# Binder variants against ribosomal protein uL11

The target is large ribosomal subunit protein uL11 from Rickettsia africae.

Target sequence: MSQKAIKGYINLIIPAAGATPAPPIGPALGQRKVNIAAFCKDFNDATQGMEKGIPLPTVITVYEDSSFSFKIKTPPASYFLKKYAKITKGSSATKKEAVVGKVTMDDCREIAKLKMPDLNTKNIEAATKIICGSAASMGLEVVGN

Starting binder: DLEELRERYYNVLKEILKNMGIEDYDEEFLEERVEWFMEFVENNGGKISEELFEQYVKFSIELIIEKINQ

The two are predicted to dock like this:
Amino acid sequence: MSQKAIKGYINLIIPAAGATPAPPIGPALGQRKVNIAAFCKDFNDATQGMEKGIPLPTVITVYEDSSFSFKIKTPPASYFLKKYAKITKGSSATKKEAVVGKVTMDDCREIAKLKMPDLNTKNIEAATKIICGSAASMGLEVVGN
Amino acid sequence: DLEELRERYYNVLKEILKNMGIEDYDEEFLEERVEWFMEFVENNGGKISEELFEQYVKFSIELIIEKINQ
Repeated sequence: MSQKAIKGYINLIIPAAGATPAPPIGPALGQRKVNIAAFCKDFNDATQGMEKGIPLPTVITVYEDSSFSFKIKTPPASYFLKKYAKITKGSSATKKEAVVGKVTMDDCREIAKLKMPDLNTKNIEAATKIICGSAASMGLEVVGN
Repeated sequence: DLEELRERYYNVLKEILKNMGIEDYDEEFLEERVEWFMEFVENNGGKISEELFEQYVKFSIELIIEKINQ
């Protein structure tokens, strides 16, 4: 009976619509004899409806017959928080002061909506508090609405 | 230096988990995430930007948290 036994996993962050055979994707997949071109096409097709360049954590499952599957996860909360903190400050963001940057509660709420599929809650207020906690842990101050 | 990078990645993961109040993570799984990161760096020519380093840190944290919830 043929069953797809898992040979291993490959964990990569890949920009949306930007998978290519170049390092690190090609070498990581080639070492496990995965069809590099097929993965890049499938990934790019799956992500072409997204903003190009968004970093997407991707877990690639490699099977013993060298076939693959992959799961695309939402971007990390820190990605969104850094983006919002820089946008909220306009062009004046201090790179050495990123630990002391600021985001608003509304920013955290918007990020919570984007991350909702990967969070263990259906309550937007609870999800927002999770994002605020992430902001605090990376040194961002959460200010009022 | 790859060994310094490995140690830095490991320490950053542990510090973040501590700051989030997470103590019940699977230490072996955490170490597996560190080895996976080092594999990526080696496949990328032994270098990594600070931006990508941070992205991979957050990816590992998410996986560790998901492991706890399973």

All structures and binding outcomes here come from computational prediction, and none has been measured.

## Arg33 to Thr, Trp36 to Met, Tyr56 to Val, Glu66 to Asp

Binder residues Arg33 and Trp36 sit in helix 2, and Tyr56 and Glu66 in helix 3. Their contacts are unknown, because the starting binder, which is the current lead, cannot be placed reliably on the target. Predicted affinity is unchanged, and the mutant's position is just as uncertain.

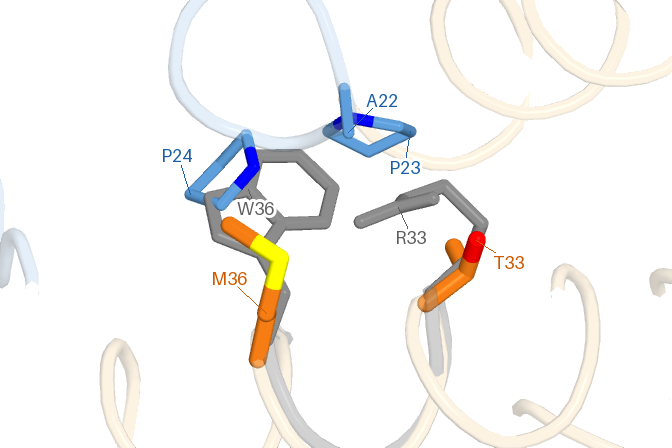
Trp36 to Met and Arg33 to Thr near target Ala22, Pro23 and Pro24, with the old binder overlaid on the new pose, old side chains gray, new ones orange and target residues blue. The close-ups each come from a single predicted structure, whose polar contacts are dashed; some don't hold up in repeat predictions, and the text doesn't count them.

## Arg33 to Pro, Trp36 to Val, Gln55 to Phe, Glu66 to Trp

Helix 2 receives proline and valine, and helix 3 gains aromatic rings, all at positions without known partners. The predicted effect is neutral. No dependable interface forms, so proline's usual cost to a helix cannot be judged here.

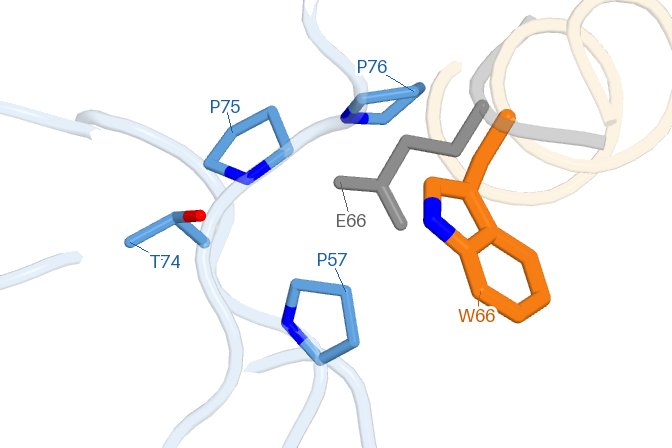
Glu66 to Trp, overlaid near target Pro57, Thr74, Pro75 and Pro76.

## Trp36 to Gln, Asn44 to Gln, Ile61 to Leu

An amide replaces the large ring of binder Trp36, alongside conservative edits in helices 2 and 3. This mutant is as poor a predicted binder as the current lead and has no settled placement.

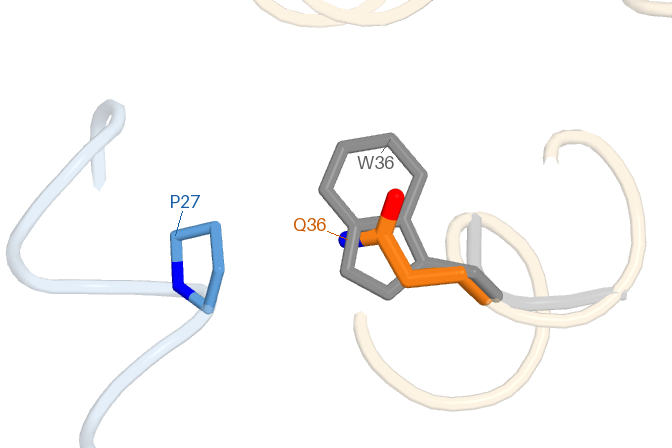
Trp36 to Gln, overlaid near target Pro27.

## Asp1 to Ser, Trp36 to Gln, Asn43 to Leu, Asn44 to Phe

The binder's first residue loses its acidic side chain, while helix 2 becomes polar at position 36 and hydrophobic at 43 and 44. Predicted affinity stays low, and no contacts can be assigned.

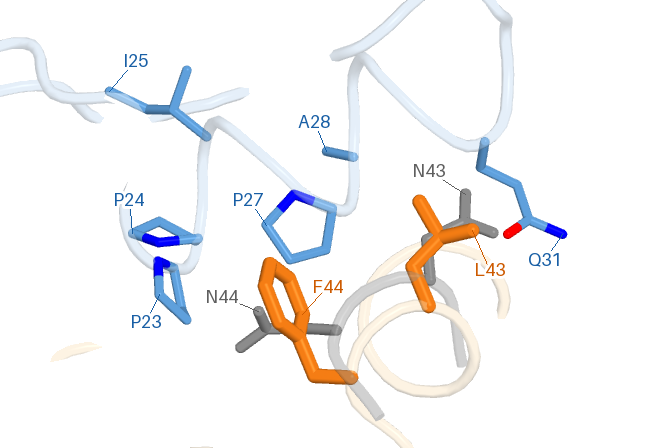
Asn43 to Leu and Asn44 to Phe, overlaid near target Pro24, Pro27, Ala28 and Gln31.

## Asn43 to Leu, Glu54 to Lys, Phe59 to Met

Leucine enters helix 2, while helix 3 has a charge reversed and a ring exchanged for a flexible chain. The combination is predicted neither to boost nor to diminish binding, and the binder's location remains unresolved.

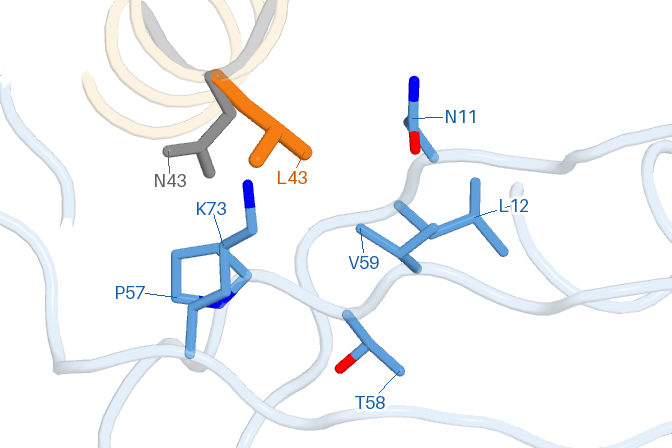
Asn43 to Leu, overlaid near target Asn11, Leu12, Pro57 and Lys73.

## Trp36 to Ser, Phe40 to Ile, Lys58 to Leu, Phe59 to Asp

These edits strip aromatic rings from helices 2 and 3 and make helix 3 more negative. Predicted affinity does not move, and there is still no trustworthy interface.

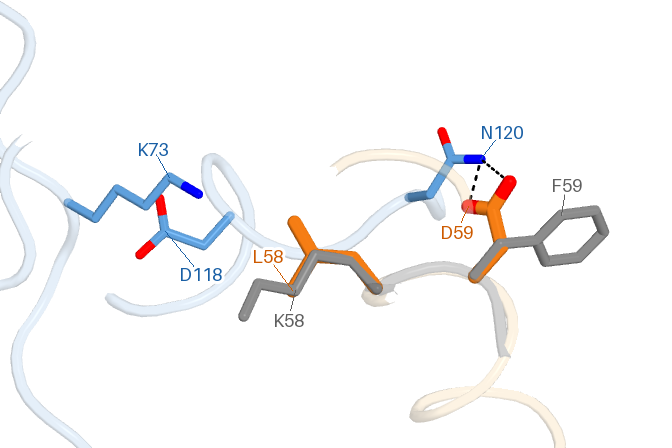
Phe59 to Asp and Lys58 to Leu, overlaid near target Lys73, Asp118 and Asn120.

## Trp36 to Gln, Gln55 to Leu, Tyr56 to Lys, Lys58 to Met

Helix 3 becomes hydrophobic at positions 55 and 58 and charged at 56, while glutamine enters helix 2. The predicted effect is neutral, with no well-defined binding site.

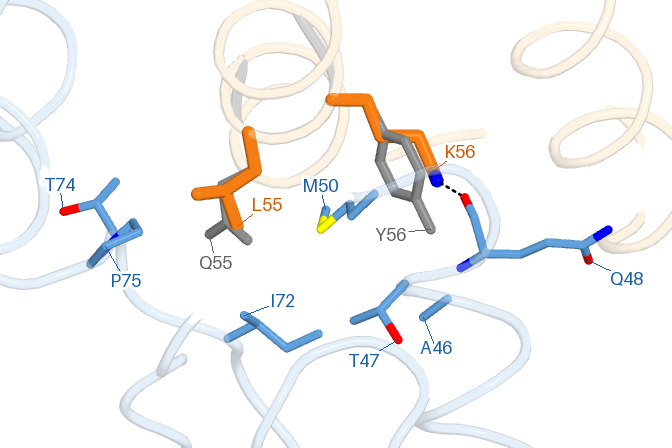
Tyr56 to Lys and Gln55 to Leu, overlaid near target Met50, Ile72, Thr74 and Pro75.

## Gln55 to Tyr, Phe59 to Leu, Leu63 to Arg, Asn69 to Thr

All these edits lie in helix 3, shifting an aromatic ring by one turn and adding a positive charge. The mutant is an equally weak predicted binder, too uncertainly placed to interpret.

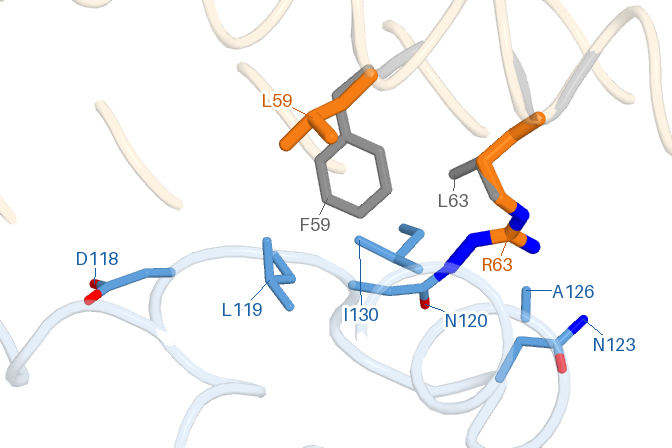
Phe59 to Leu and Leu63 to Arg, overlaid near target Asp118, Leu119, Asn120 and Ile130.

## Arg33 to Thr, Trp36 to Leu, Phe59 to Tyr

Helix 2 takes smaller side chains, and binder Phe59 in helix 3 gains a hydroxyl. Predicted affinity is level with that of the starting binder, which remains the current lead. No reliable contacts emerge.

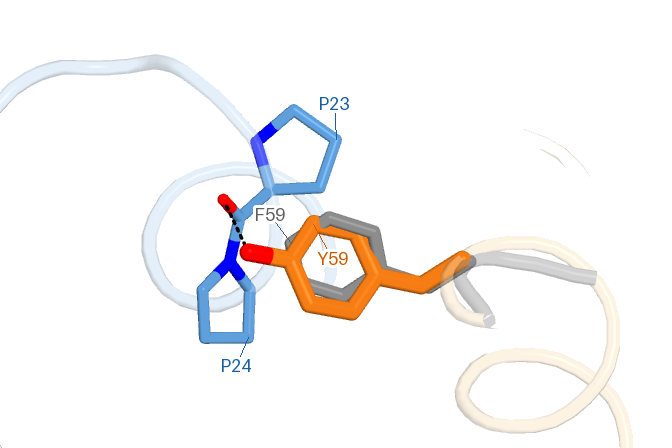
Phe59 to Tyr, overlaid near target Pro23 and Pro24.

## Arg33 to Gln, Phe40 to Asn, Gln55 to Leu, Lys58 to Met

Helix 2 receives amides and helix 3 hydrophobic side chains, again replacing residues without known partners. Predicted affinity increases greatly, and this mutant becomes the current lead.

The binder now has a defined site. Its Asn40 hydrogen-bonds to the backbone of target Asn11, a strand residue that binder Gln33 also grazes. Binder Leu55 rests against target Pro55 and Pro76, while binder Met58 lightly meets target Pro76, Ser78 and Ser134.

Polar pairing with the strand and burial of the proline rings plausibly work together, although no edit is isolated. The same helix 3 edits bring no gain when combined with Trp36 to Gln and Tyr56 to Lys, so they may depend on the new amides, on keeping binder Tyr56, or on both.

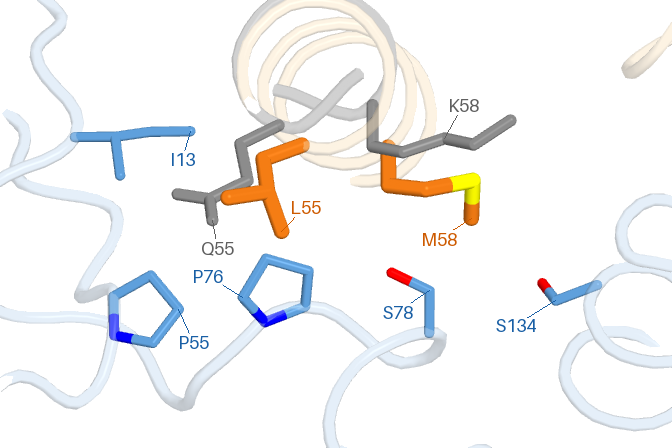
Gln55 to Leu and Lys58 to Met, with target Ile13, Pro55, Pro76, Ser78 and Ser134.

## Met20 to Phe, Glu54 to His, Glu66 to Met

Binder Met20 in helix 1 lies against target Ile130, Gly133 and Ser134. In helix 3, Glu54 brushes target Ser78 and Lys82, and Glu66 forms a salt bridge with target Lys73. The predicted effect is negative, so the edits are dropped.

Binder Phe20 loses target Ser134, binder His54 has no stable partner, and binder Met66 turns to target Leu119 and Asn120. Binder Asn69 also loses its hold on that pair. The missing salt bridge and a ring's poorer fit against the target helix may outweigh a new bridge from binder Glu51 to target Lys82.

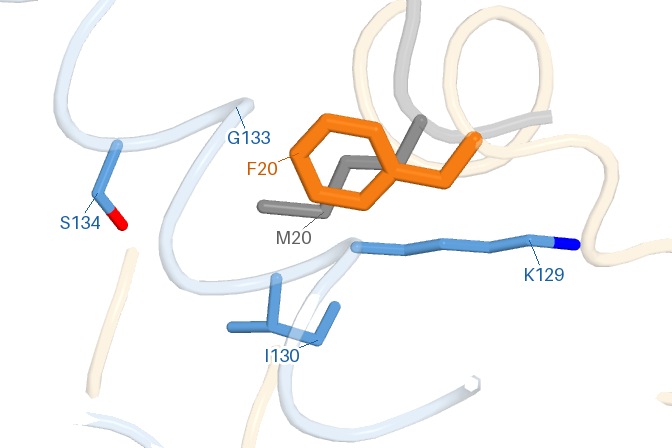
Met20 to Phe, with target Lys129, Ile130, Gly133 and Ser134.

## Trp36 to Ala, Glu39 to Thr, Leu63 to Asn, Asn69 to Leu

In binder helix 2, Trp36 skims target Asn11 and Glu39 pairs with target Arg32. In helix 3, Leu63 leans on target Lys73, while Asn69 hydrogen-bonds to the target's Leu119 backbone and touches its Asn120. Predicted affinity decreases slightly, and the current lead stands.

Binder Ala36 still skims target Asn11, suggesting the ring adds little. Binder Thr39 loses the salt bridge, and binder Leu69 trades its hydrogen bond for contact with target Thr121. A hydrogen bond from binder Asn63 to target Lys73 and a salt bridge from binder Glu66 to target Lys71 may partly compensate.

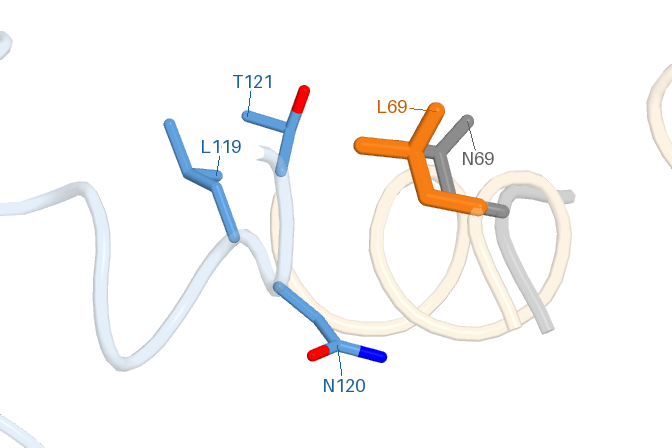
Asn69 to Leu, with target Leu119, Asn120 and Thr121.

## Trp36 to Glu, Asn40 to Trp, Glu54 to Asn

Binder Trp36 and Glu54 make only glancing contacts, while binder Asn40 bonds to the backbone of target Asn11. Predicted affinity stays about the same, and the edits are not kept.

Binder Trp40 settles against target Pro24, and binder Glu36 now hydrogen-bonds to target Asn11. Binder Asn54 has no lasting contact, but binder Glu51 pairs with target Lys82. Gains may balance losses: neither a small residue nor a hydrogen bond at binder position 40 appears essential in this setting.

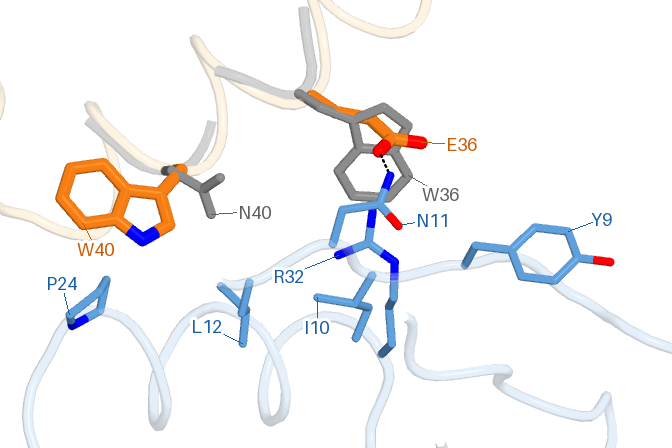
Asn40 to Trp and Trp36 to Glu, with target Tyr9, Asn11, Pro24 and Arg32.

## Ile16 to Val, Trp36 to Gln, Glu42 to Lys

Binder Ile16 in helix 1 and Glu42 in helix 2 lack consistent target contacts, and Trp36 only just reaches target Asn11. The edits are predicted to boost binding, and all pass into the current lead.

Binder Gln36 hydrogen-bonds to both the backbone and side chain of target Asn11. Binder Val16 grazes target Ser137, binder Phe59 gains target Lys73, and binder Lys42 stays unengaged. An amide can both donate and accept hydrogen bonds, which suits an exposed strand and may explain the gain, though the edits are not separated.

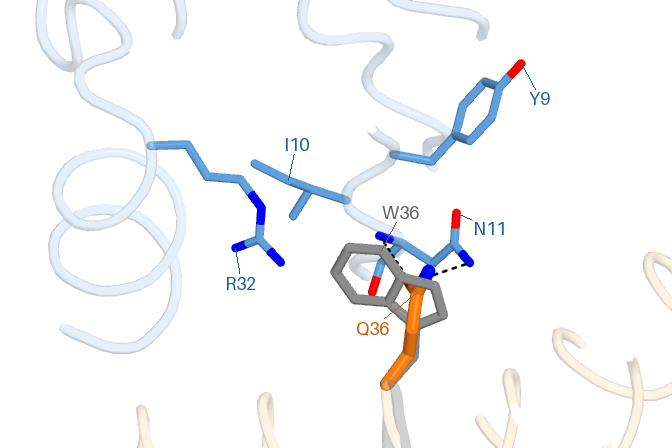
Trp36 to Gln, with target Tyr9, Ile10, Asn11 and Arg32.

## Met20 to Tyr, Gln36 to Ile, Leu52 to Met

Binder Met20 covers target Ile130, Gly133 and Ser134, binder Gln36 bonds to target Asn11, and Leu52 in helix 3 meets target Ile13. This mutant is a poorer predicted binder and is set aside.

Binder Tyr20 gains hydrogen bonds to the target's Ile130 backbone and Ser134, and binder Met52 retains target Ile13. Binder Ile36 touches target Asn11, but its side chain cannot hydrogen-bond. That loss is a plausible cost, as is the bulk at position 20, since binder Ile65 also loses target Ile130.

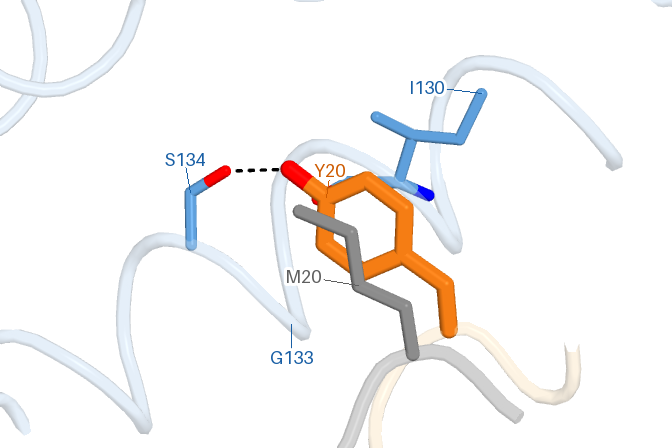
Met20 to Tyr, with target Ile130, Gly133 and Ser134.

## Phe59 to Tyr, Ile65 to Phe, Glu66 to His

Binder Phe59 nestles among target Asn11, Leu12, Ile13, Pro57, Thr58, Val59 and Lys73. Further along helix 3, Ile65 touches target Ile130 and Glu66 pairs with target Lys73. Predicted affinity decreases, leaving the current lead in place.

Binder Tyr59 retains only target Asn11, Ile13 and Pro57, perhaps because its hydroxyl fits poorly in this largely nonpolar patch. Binder His66 meets target Asn120, and the salt bridge is gone. Binder Phe65 adds target Leu119 and Thr121, apparently without making up the difference.

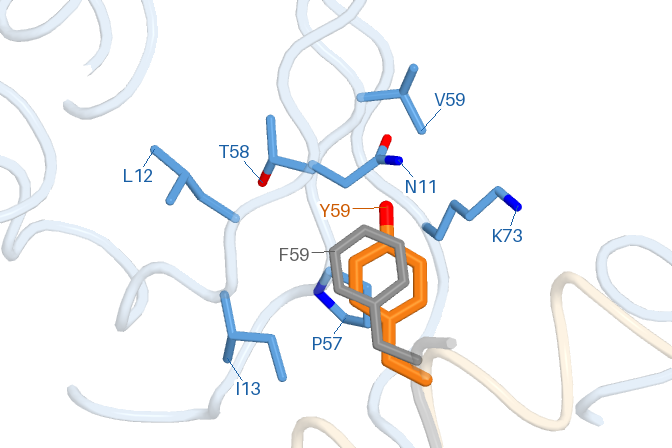
Phe59 to Tyr, with target Asn11, Leu12, Ile13, Pro57 and Val59.

## Val12 to Lys, Leu52 to Met, Ile61 to Ala

Binder Val12 in helix 1 and Ile61 in helix 3 have no regular target partners, while Leu52 lies on target Ile13. The predicted effect is strongly positive, making this mutant the current lead.

Binder Lys12 hydrogen-bonds to the backbone of target Ser137, binder Met52 keeps target Ile13, and binder Ala61 remains off the interface. Binder Asn19, Glu39 and Asn43 gain contacts with target Gly133, Gln31 and Ala28 respectively, although some other contacts lapse.

Lysine's long, charged side chain may anchor helix 1 near the end of the target helix, and alanine may let the binder's helices settle differently. The contacts alone do not explain so large a gain or assign it to one edit.

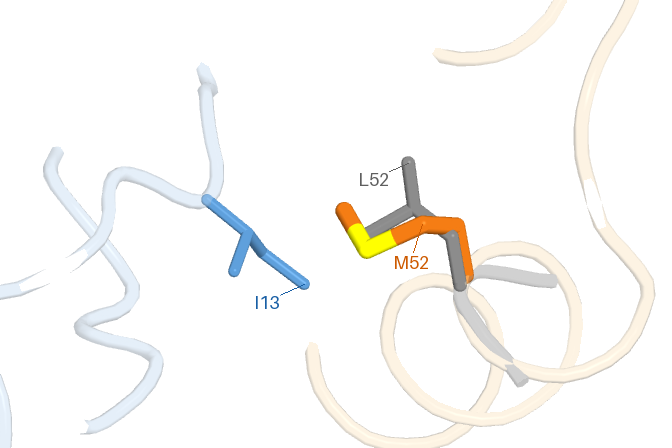
Leu52 to Met, with target Ile13.

## Asn19 to Lys, Asn43 to Leu, Met58 to Gly

Binder Asn19 in helix 1 touches target Gly133 and hydrogen-bonds to target Ser137. Binder Asn43 meets target Pro24, Pro27 and Ala28, and binder Met58 spans target Ser78 and Ser134. The edits are predicted to diminish binding and are not adopted.

Binder Lys19 stays against the target helix without the hydrogen bond, and binder Leu43 exchanges target Pro24 for Gln31. Binder Gly58 loses contact, and nearby binder Glu62 no longer bonds to the backbone of target Ala77. Glycine may both leave a gap and loosen helix 3, adding to the other losses.

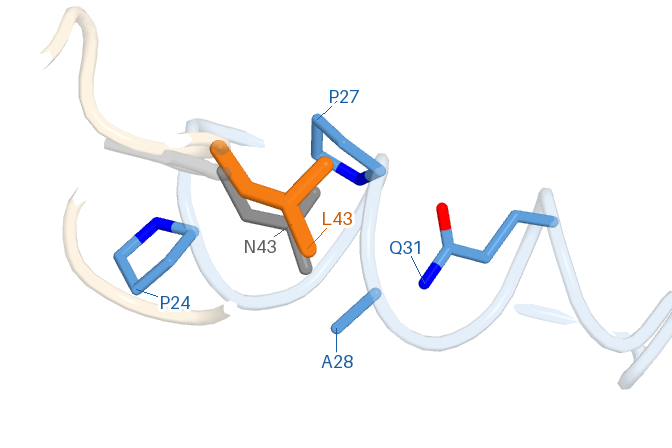
Asn43 to Leu, with target Pro24, Pro27, Ala28 and Gln31.

## The final design and what the predictions favor

The best design is the mutant with Val12 to Lys, Leu52 to Met and Ile61 to Ala, a far better predicted binder than the start. It also carries Val16, Gln33, Gln36, Asn40, Lys42, Leu55 and Met58 from earlier leads.

Final binder: DLEELRERYYNKLKEVLKNMGIEDYDEEFLEEQVEQFMENVKNNGGKISEEMFELYVMFSAELIIEKINQ

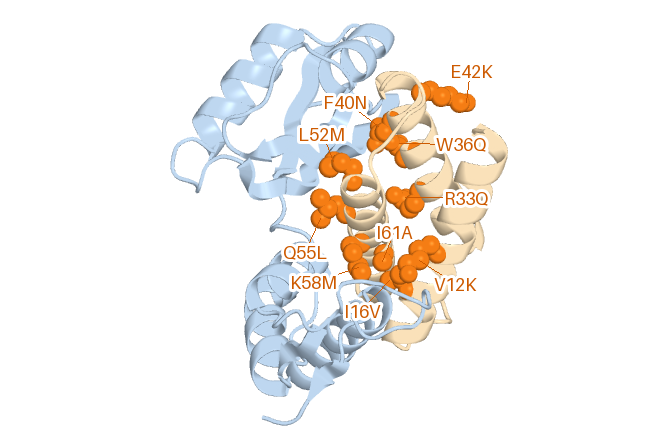
The final complex, with the target pale blue, the binder pale orange and side chains that differ from the start as orange spheres.

The predictions favor a hydrophobic face on binder helix 3. Its Met52, Tyr56 and Phe59 gather around target Ile13, its Leu55 covers target Pro55 and Pro76, and its Met58 reaches target Ser78 and Ser134. Acidic side chains border this face: binder Glu54, Glu62 and Glu66 pair with target Lys82, Lys115 and Lys73 respectively. Binder Asn69 holds the target backbone at Leu119.

On helix 2, they favor amides at positions 33, 36 and 40 for the target strand around Tyr9 and Asn11, although position 40 tolerates tryptophan in one combination. Binder Glu39 complements target Arg32, and binder Asn43 fits beside target Pro24. On helix 1, they favor flexible Met20 against target Ile130 and Gly133, with binder Lys12 and Asn19 hydrogen-bonding to target Ser137.

Changes to avoid include rings at binder position 20, a hydrophobic replacement for Gln36, tyrosine at 59, glycine at 58, and loss of the acid at 66 or, less clearly, 39. Each accompanies lower predicted affinity alongside other edits, so its individual cost remains an inference.